# Minibinder against a Mucoromycota mitogen-activated protein kinase

The target is a protein from Mucoromycota annotated as a mitogen-activated protein kinase; the sequence used may be only one domain of it. The binder is a minibinder of 63 residues. Structures and outcomes alike were computed, not measured: each effect on binding was judged from how a structure prediction model rated the interface.

Target sequence: MSSMSVQDAVETLSFPYYDQGLKAVAISDRDGVTLVKCLSSTASPSILEQVLPTTFAVANAQASKLGLKKNKSIVSIFGLHQVVQLDQSPLIITMVANAHANTGALLDLGNALKEITQVIVNAMQKQQAGNGGVV

Starting design: SIEIPIGEYTLVIMPEPKLPGWARLKMKKGDKVLVQVIAEAEDVAENLEAYIEHLKELVEEFN

In silico complex, binder last:
């Protein structure tokens, strides 16, 4: 087990991007259950209440339809925001940023976050094998 | 770029200048760009109907 939590790792990787227009990062399962969420301190409260929930709902529905191929990435741009989603089955990485933020930089962050998703998946598999639990 | 009429909308497909091998899809009504999607060009070409559905859903949710 890492001495640094998954939450801490995501926050550390995401922090340099807040000045580049990143507003929020989330890692969720395909059912939309959020496992990790990080918000920029400069993000308005309306991002949390109005943009993120609708964006995650649309994103999770699209991941089911368009995620037939592993590691597919989709960028959606609407209003003043862009949403970058990376499929890392069984998890989805979602980033919300200013519409004019550098999409390539966001994709670079997303690729770094994929390593953290693997840690989560490995931990889930260990629990499942050890406990034989039912979700 | 390619322009495809979709009901009252126009779909514009063009290369993404900042991301080689990626395509930009714009859903327009008249001169107004309503929503956009950026994805790998090969994936867009192979799954165009699914991308059109995605763009329509974004229009409905955010316009």
């Amino acid at each position: 087990m890492s001495s640094m939590s998954v939450q801490d790792a995501v926050e550390t990787l995401s922090f340099p991007y807040y000045d580049q227009g990143l507003k929020a990062v989330a890692i969720s399962d395909r059912d939309g259950v959020t496992l990790v969420k990080c918000l920029s301190s400069t993000a308005s409260p309306s991002i949390l209440e109005q943009v993120l929930p609708t964006t995650f709902a649309v994103a999770n529905a699209q991941a089911s339809k368009l995620g037939l191929k592993k590691n597919k990435s989709i960028v959606s741009i609407f209003g003043l925001h862009q949403v970058v989603q990376l499929d890392q089955s069984p998890l989805i990485i979602t980033m919300v940023a200013n519409a004019h933020a550098n999409t390539g930089a966001l994709l670079d962050l997303g690729n770094a976050l994929k390593e953290i998703t693997q840690v989560i998946v490995n931990a889930m598999q260990k629990q499942q094998a050890g406990n034989g639990g039912v979700v | 770029s390619i322009e495809i009429p979709i009901g009252e909308y126009t779909l514009v497909i063009m290369p993404e200048p900042k991301l080689p091998g990626w395509a930009r899809l714009k859903m327009k009504k008249g001169d107004k760009v309503l929503v956009q999607v950026i994805a790998e060009a090969e994936d867009v070409a192979e799954n165009l109907e699914a991308y059109i559905e995605h763009l329509k859903e974004l229009v409905e949710e955010f316009n």

## The site and the starting interface

The site combined helix and strand surfaces. One target helix offered Q50, T54, V58, K65 and L66, another T103, G104 and L107. Between them ran the strand S73 to F78, preceded by loop residues N71 and K72. The surface was therefore largely greasy, with polar serines along the strand and lysines near one end.

The starting binder laid its fourth strand along the target strand, where the backbones of Q36 and I38 hydrogen-bonded with target I77 and V75. L19 and W22 reached target L107. The binder's helix covered the rest: A50 and Y51 lay on target L66, H54 hydrogen-bonded to Q62 and S76, E57 paired with K65, and L58 and F62 sat against F78.

## V35R

This mutant was predicted to bind more weakly than the starting design, which stayed the working design. V35, on the binder's fourth strand, had only grazed target I77 and F78. R35 lay against F78 more fully, but L19 lost its contact with target T103 and E57 lost its salt bridge with K65. A likely reason is that a charged arginine gains little from a greasy phenylalanine.

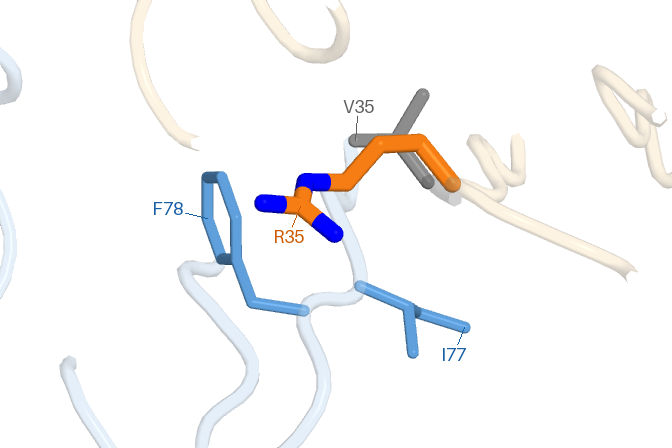
V35R beside target I77 and F78, with the old side chain in gray, the new one in orange and the target's residues in blue. Here and below, any dashes link polar atoms that lie close in one sampled model; a bond that most other predictions lack is treated as absent in the text.

## D43N + A50S + F62N

Predicted binding was greatly reduced, and the working design was unchanged. All three mutations fell on the binder's helix. D43 had been close to target K72, A50 had rested on L66, and F62 had filled the space by T54 and F78. The mutant had no reliably placed interface, so its new contacts could not be read. Polar N62 would be expected to suit F78 poorly, but the trial did not separate the three mutations.

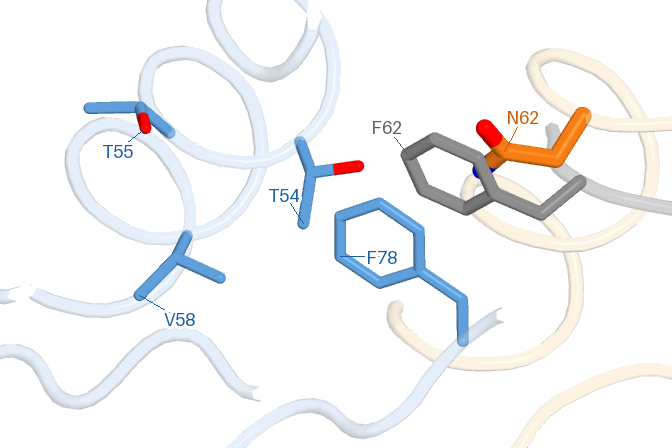
F62N near target T54, T55, V58 and F78.

## V35A + H54R + F62L

This mutant ranked far lower than the working design and was not carried forward. Before the change, V35 lightly touched target I77 and F78, while F62 rested on T54 and F78. H54, in mid-helix, hydrogen-bonded to Q62 and S76 and also lay against L66 and I74. The model could not settle on a placement for the mutant. Arginine's charge may have been awkward beside L66 and I74, though either of the other mutations could have contributed.

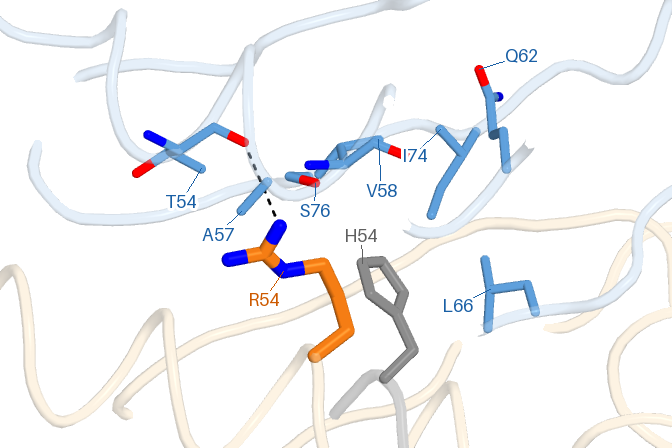
H54R near target T54, A57, V58, Q62, L66, I74 and S76.

## I38F + A39R + F62W

The modelled interface deteriorated sharply, leaving the working design in place. I38 had joined the strand pairing through its backbone, with its side chain against target V75 and I77. Its neighbor A39 had come near S73, and F62 had covered T54 and F78. No dependable arrangement was predicted afterwards. Larger side chains at all three positions may have been hard to fit, but the damage could not be assigned to any one of them.

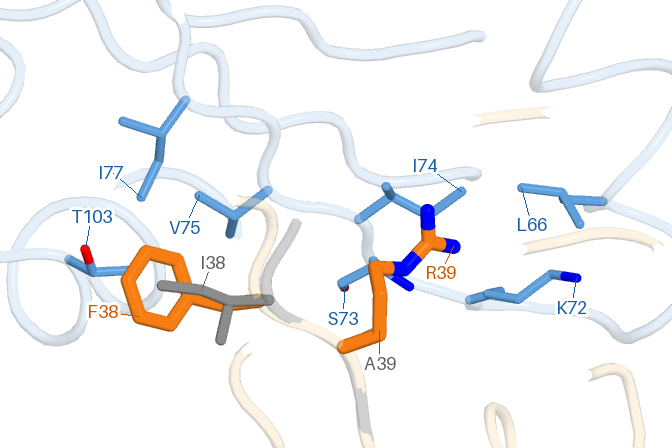
I38F and A39R, with the mutant laid onto the earlier design's pose, near target L66, K72, S73, I74, V75, I77 and T103.

## V35M + Y51Q + E53D

This mutant was expected to be a much weaker binder, and the working design stood. Y51, on the binder's helix, had laid its ring on target L66. V35 had skimmed I77 and F78, and E53 had come close to K65. The replacement contacts could not be trusted. Glutamine lacks the aromatic ring that had covered L66, which may have mattered, but Y51Q was not tested alone here.

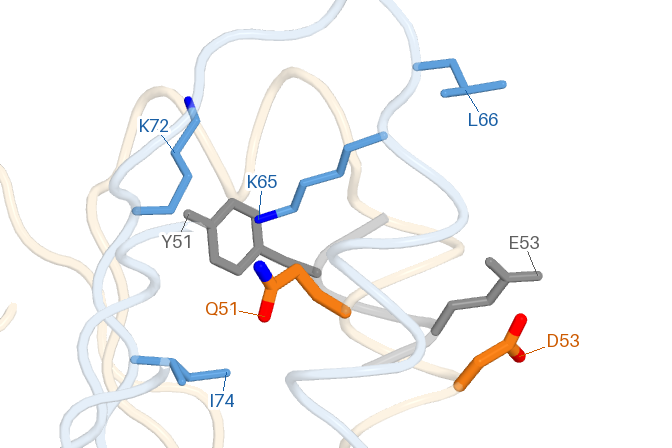
Y51Q and E53D near target K65, L66, K72 and I74.

## L19A + E53F + F62I

The mutant ranked lower than the working design, which was kept. L19, in a binder loop, had sat on target T103 and L107; A19 held neither. F53 found no lasting partner in place of E53's light touch on K65. I62 stayed on F78 but lost T54.

The binder also shifted. V35 and E61 gained contact with F78, and L58 with S76, while I38 lost I77 and E57 lost its salt bridge with K65. The smaller alanine probably could not reach the patch that L19 had covered, although the shift and the other mutations blurred its share.

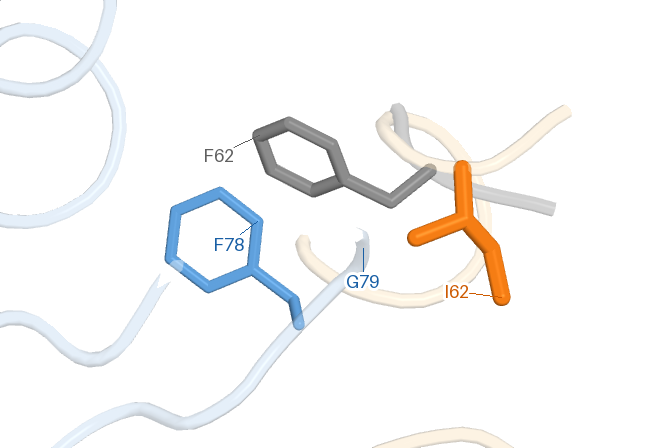
F62I near target F78 and G79, with the old binder laid onto the new pose.

## Y51H

This single mutation was predicted to weaken binding greatly, so Y51 remained in the working design. Its ring had rested on target L66 from the binder's helix. With H51, the model no longer gave a convincing placement. Because nothing else had changed, the loss followed from this position. Histidine is smaller and more polar than tyrosine, which probably made it a poorer cover for leucine.

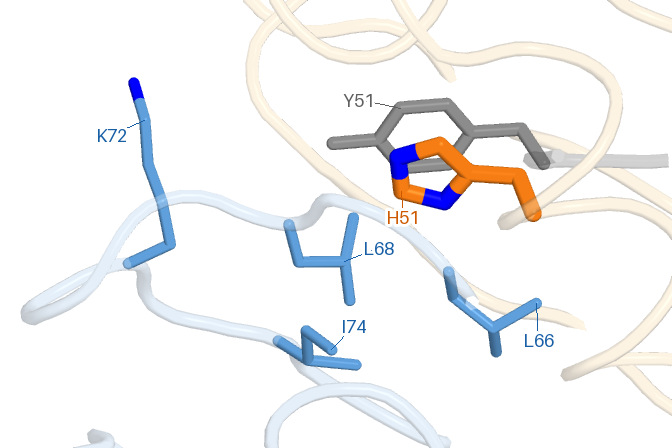
Y51H near target L66, L68, K72 and I74.

## I38M + A39E + E53M

Predicted binding was severely reduced, and the mutant was dropped. I38 had supported the paired strands against target V75 and I77, A39 had passed close to S73, and E53 had brushed K65. None of the new side chains could be assigned a trustworthy contact. Methionine is greasy like isoleucine, so loss of greasy character at position 38 did not explain the result. The contacts left the cause open among the three mutations.

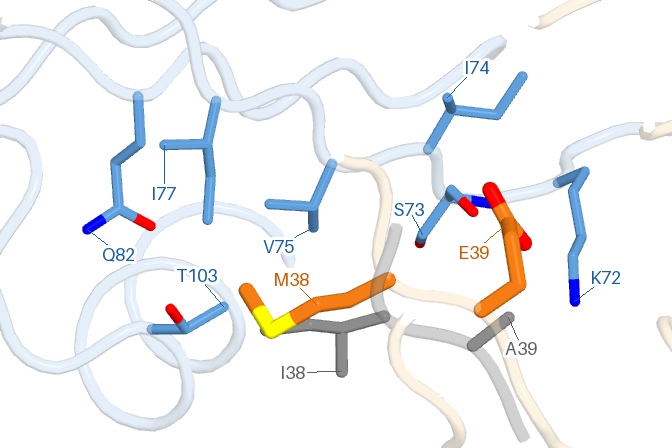
I38M and A39E near target K72, S73, I74, V75, I77, Q82 and T103.

## W22Y

This mutant was predicted to bind more tightly, and it became the working design. W22, on the binder's third strand, had lain against target S73 and L107. Y22 kept the contact with L107 and formed a hydrogen bond to S73. The salt bridge between binder E57 and target K65 disappeared, yet the overall prediction still improved. Tyrosine probably suited this mixed spot because it has an aromatic ring for the leucine and a hydroxyl for the serine.

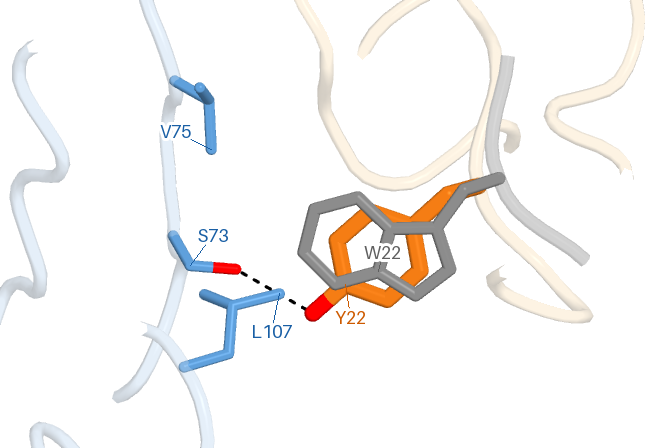
W22Y near target S73, V75 and L107.

## L58T

With Y22 in place, this mutation was predicted to reduce binding, so L58 was retained. L58 had reached target T54 and F78 from the binder's helix. T58 still touched F78 but no longer T54. Threonine is smaller and more polar than leucine, so it probably gave this greasy part of the target less cover.

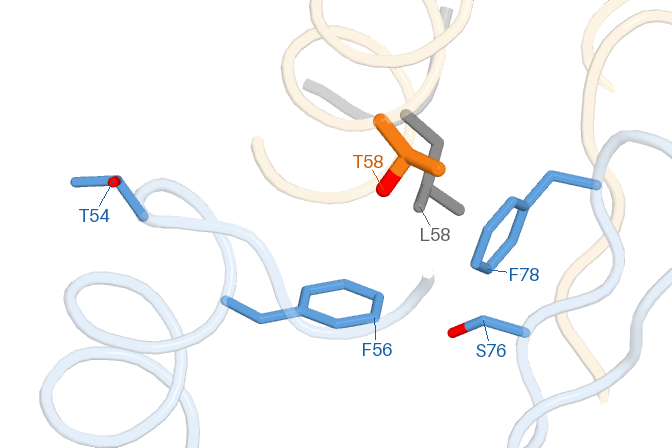
L58T near target T54, F56, S76 and F78.

## Y51H in the Y22 background

Repeated in the new working design, the mutation again ranked far lower and was not kept. Y51 had still been resting on target L66, and H51 again left the model without a clear interface. The improvement at position 22 had not made histidine tolerable here. The same explanation fits: a smaller, more polar ring was probably a poor replacement over L66.

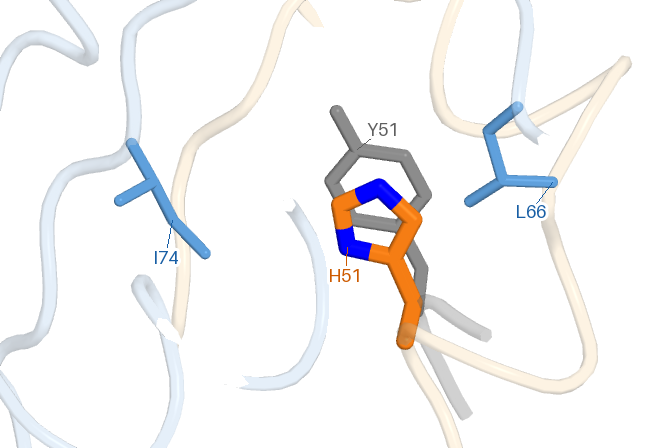
Y51H, made in the design carrying Y22, near target L66 and I74.

## V35F + H54F + F62L

The modelled interface deteriorated, and the working design was unchanged. F54 spread over target V58, A61, Q62, K65, L66 and I74, but the hydrogen bond from H54 to S76 was gone. F35 only grazed V58 and S76. L62 touched T54 and A57, where F62 had met P53 and F78.

Elsewhere, binder E53 moved onto K65 and binder E57 met target A61 and hydrogen-bonded to S64, while L58 lost F78. Broader greasy contact at position 54 did not rescue the combination. Phenylalanine cannot replace histidine's side-chain hydrogen bond, which may be part of the reason.

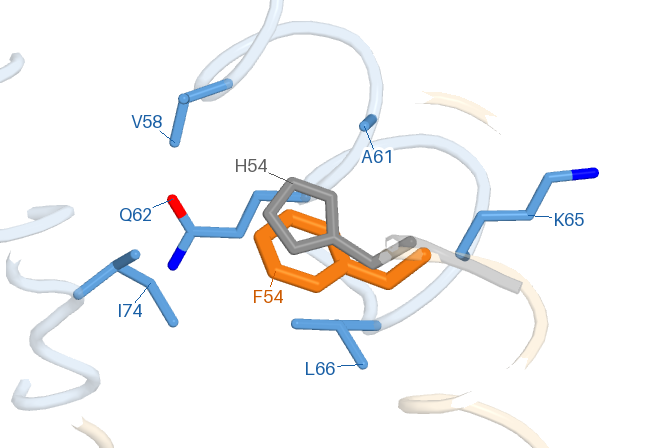
H54F near target V58, A61, Q62, K65, L66 and I74, with the old binder laid onto the new pose.

## E16D + D31R + E40Q

Predicted binding improved, and all three mutations entered the working design alongside Y22. E16 and D31 were in binder loops without lasting target contacts, and their replacements made none either. On the fourth strand, the side chain of E40 had hydrogen-bonded to the backbone of target S73; Q40 bonded to the backbones of both N71 and S73. Glutamine's polar, uncharged amide was a plausible fit for this stretch, but the benefit was not isolated to E40Q.

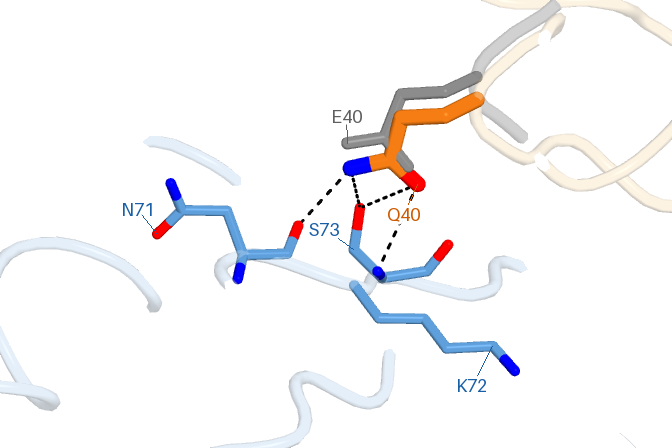
E40Q near target N71, K72 and S73.

## E8K + I13V + E57R

This mutant ranked higher than the working design and replaced it, carrying all three mutations forward. Positions 8 and 13 had no steady contact with the target before or after. Binder E57, on the helix, had only brushed target A57, and R57 made no lasting contact at all. The interface contacts therefore did not explain the improvement, nor did they show which mutation was responsible.

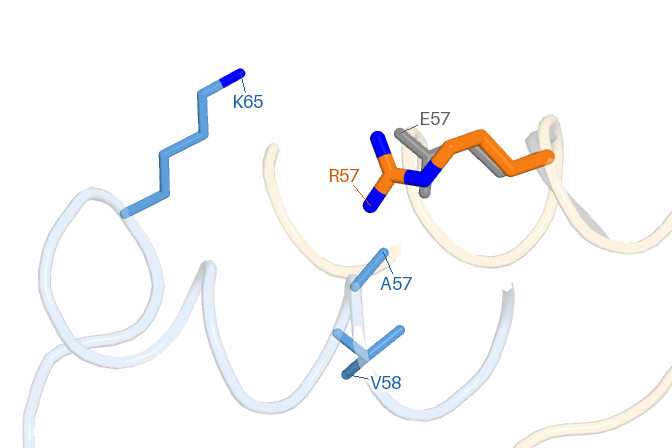
E57R near target A57, V58 and K65.

## K29R

Predicted binding was essentially unchanged, so K29 stayed in the working design. This third-strand residue lay away from the target, and R29 did too. Binder N47 gained a hydrogen bond to target K65, without a clear benefit overall. Lysine and arginine are both positively charged, which may explain why the exchange mattered so little.

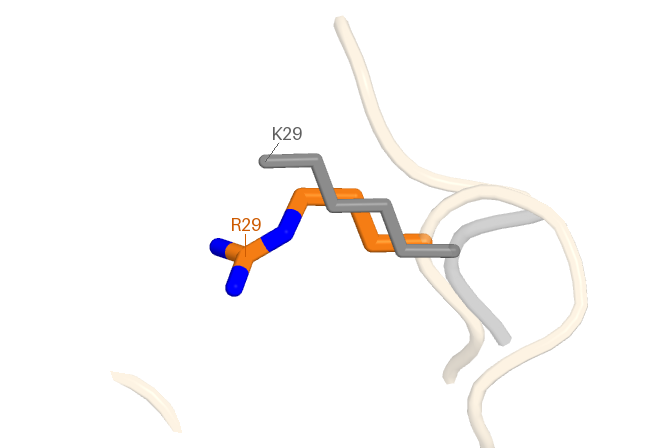
K29R, at a position with no target residue close enough to be drawn.

## Y22R + Q40P + F62H

The mutant was predicted to bind more weakly and was set aside. R22 hydrogen-bonded to the side chain and backbone of target S73 but gave up L107. P40 came close to K72 and S73 without the hydrogen bonds Q40 had made to N71 and S73. H62 stayed on F78 but lost T54. Proline's side chain cannot form the hydrogen bonds that glutamine's can, a probable contributor among three unseparated changes.

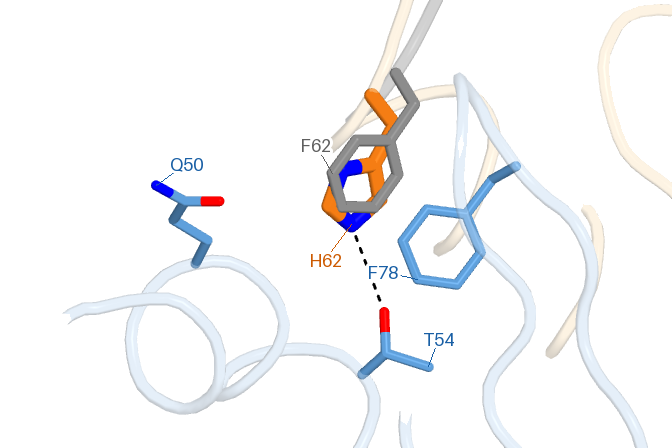
F62H near target Q50, T54 and F78.

## Y22L + Q36W + Q40S

This mutant was expected to be a far weaker binder, and the working design stood. Y22 had joined a hydrogen bond to target S73 with contact on L107. Q36 had paired with I77 through its backbone and also lain against it, while Q40 had hydrogen-bonded to N71 and S73 and touched K72. No interface was predicted with confidence for the mutant. Leucine cannot make tyrosine's side-chain hydrogen bond, but the trial could not show how much that mattered.

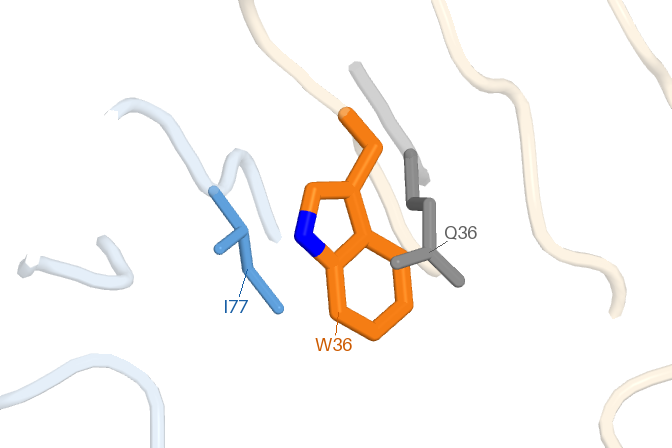
Q36W near target I77.

## The final design

The best design overall was the one reached with E8K + I13V + E57R. Relative to the start, it also carried W22Y, E16D, D31R and E40Q. It was predicted to bind far more tightly than the starting design, with a confidently modelled interface.

Final design: SIEIPIGKYTLVVMPDPKLPGYARLKMKKGRKVLVQVIAQAEDVAENLEAYIEHLKRLVEEFN

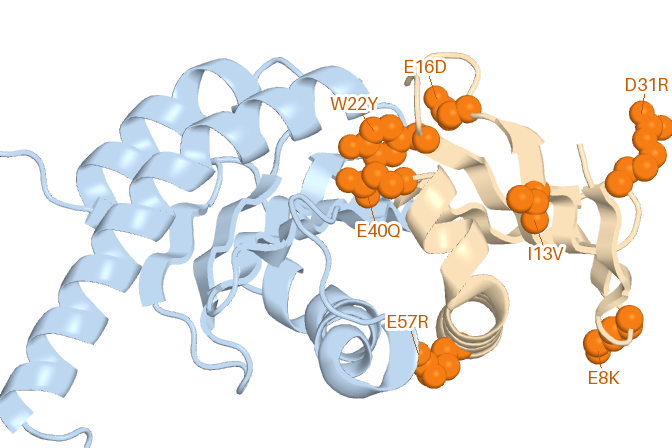
The whole final complex, with the target in pale blue, the binder in pale orange and the side chains that differ from the start as orange spheres.

## What this target wants from a binder

The predictions favored a binder that paired a strand with the target's S73 to F78 strand and laid a helix across the neighboring greasy surface. In the final design, the backbones of Q36 and I38 held the pairing at I77 and V75. Changes to their side chains appeared only in combinations that did far worse, so keeping both was the cautious choice.

Position 22 favored a side chain able to serve both S73 and L107. Tyrosine was the clearest gain, tested alone; arginine and leucine appeared only in losing combinations. At position 40, glutamine was favored for its hydrogen bonds to N71 and S73, though its benefit came with two other mutations. Proline and serine there also belonged to losing combinations.

On the helix, Y51 was the firmest requirement. Histidine failed badly in two backgrounds, which favored keeping tyrosine over L66. L58 was favored over threonine beside T54 and F78. F62 covered the same pair, and every mutant that replaced it did worse, including one with tryptophan, but always with other changes. H54 was likewise best left alone on this evidence: it contacted V58 and S76 in the final design, and neither arginine nor phenylalanine appeared in a successful mutant.

L19 covered T103 and L107, and losing it to alanine was part of a weaker combination. V35 was better kept than changed to arginine; its other replacements were never tested alone. The E57 to K65 salt bridge was not essential in the predictions, since improved designs lacked it. Away from the interface, K29R was neutral, while the other outlying mutations came in helpful groups whose individual effects remained unknown.

Overall, the predictions favored greasy or aromatic cover over L66, F78 and L107, and polar side chains that could hydrogen-bond near N71, S73 and S76. They advised against shrinking or polarizing the helix residues that supplied that cover, and against changing several contact positions at once.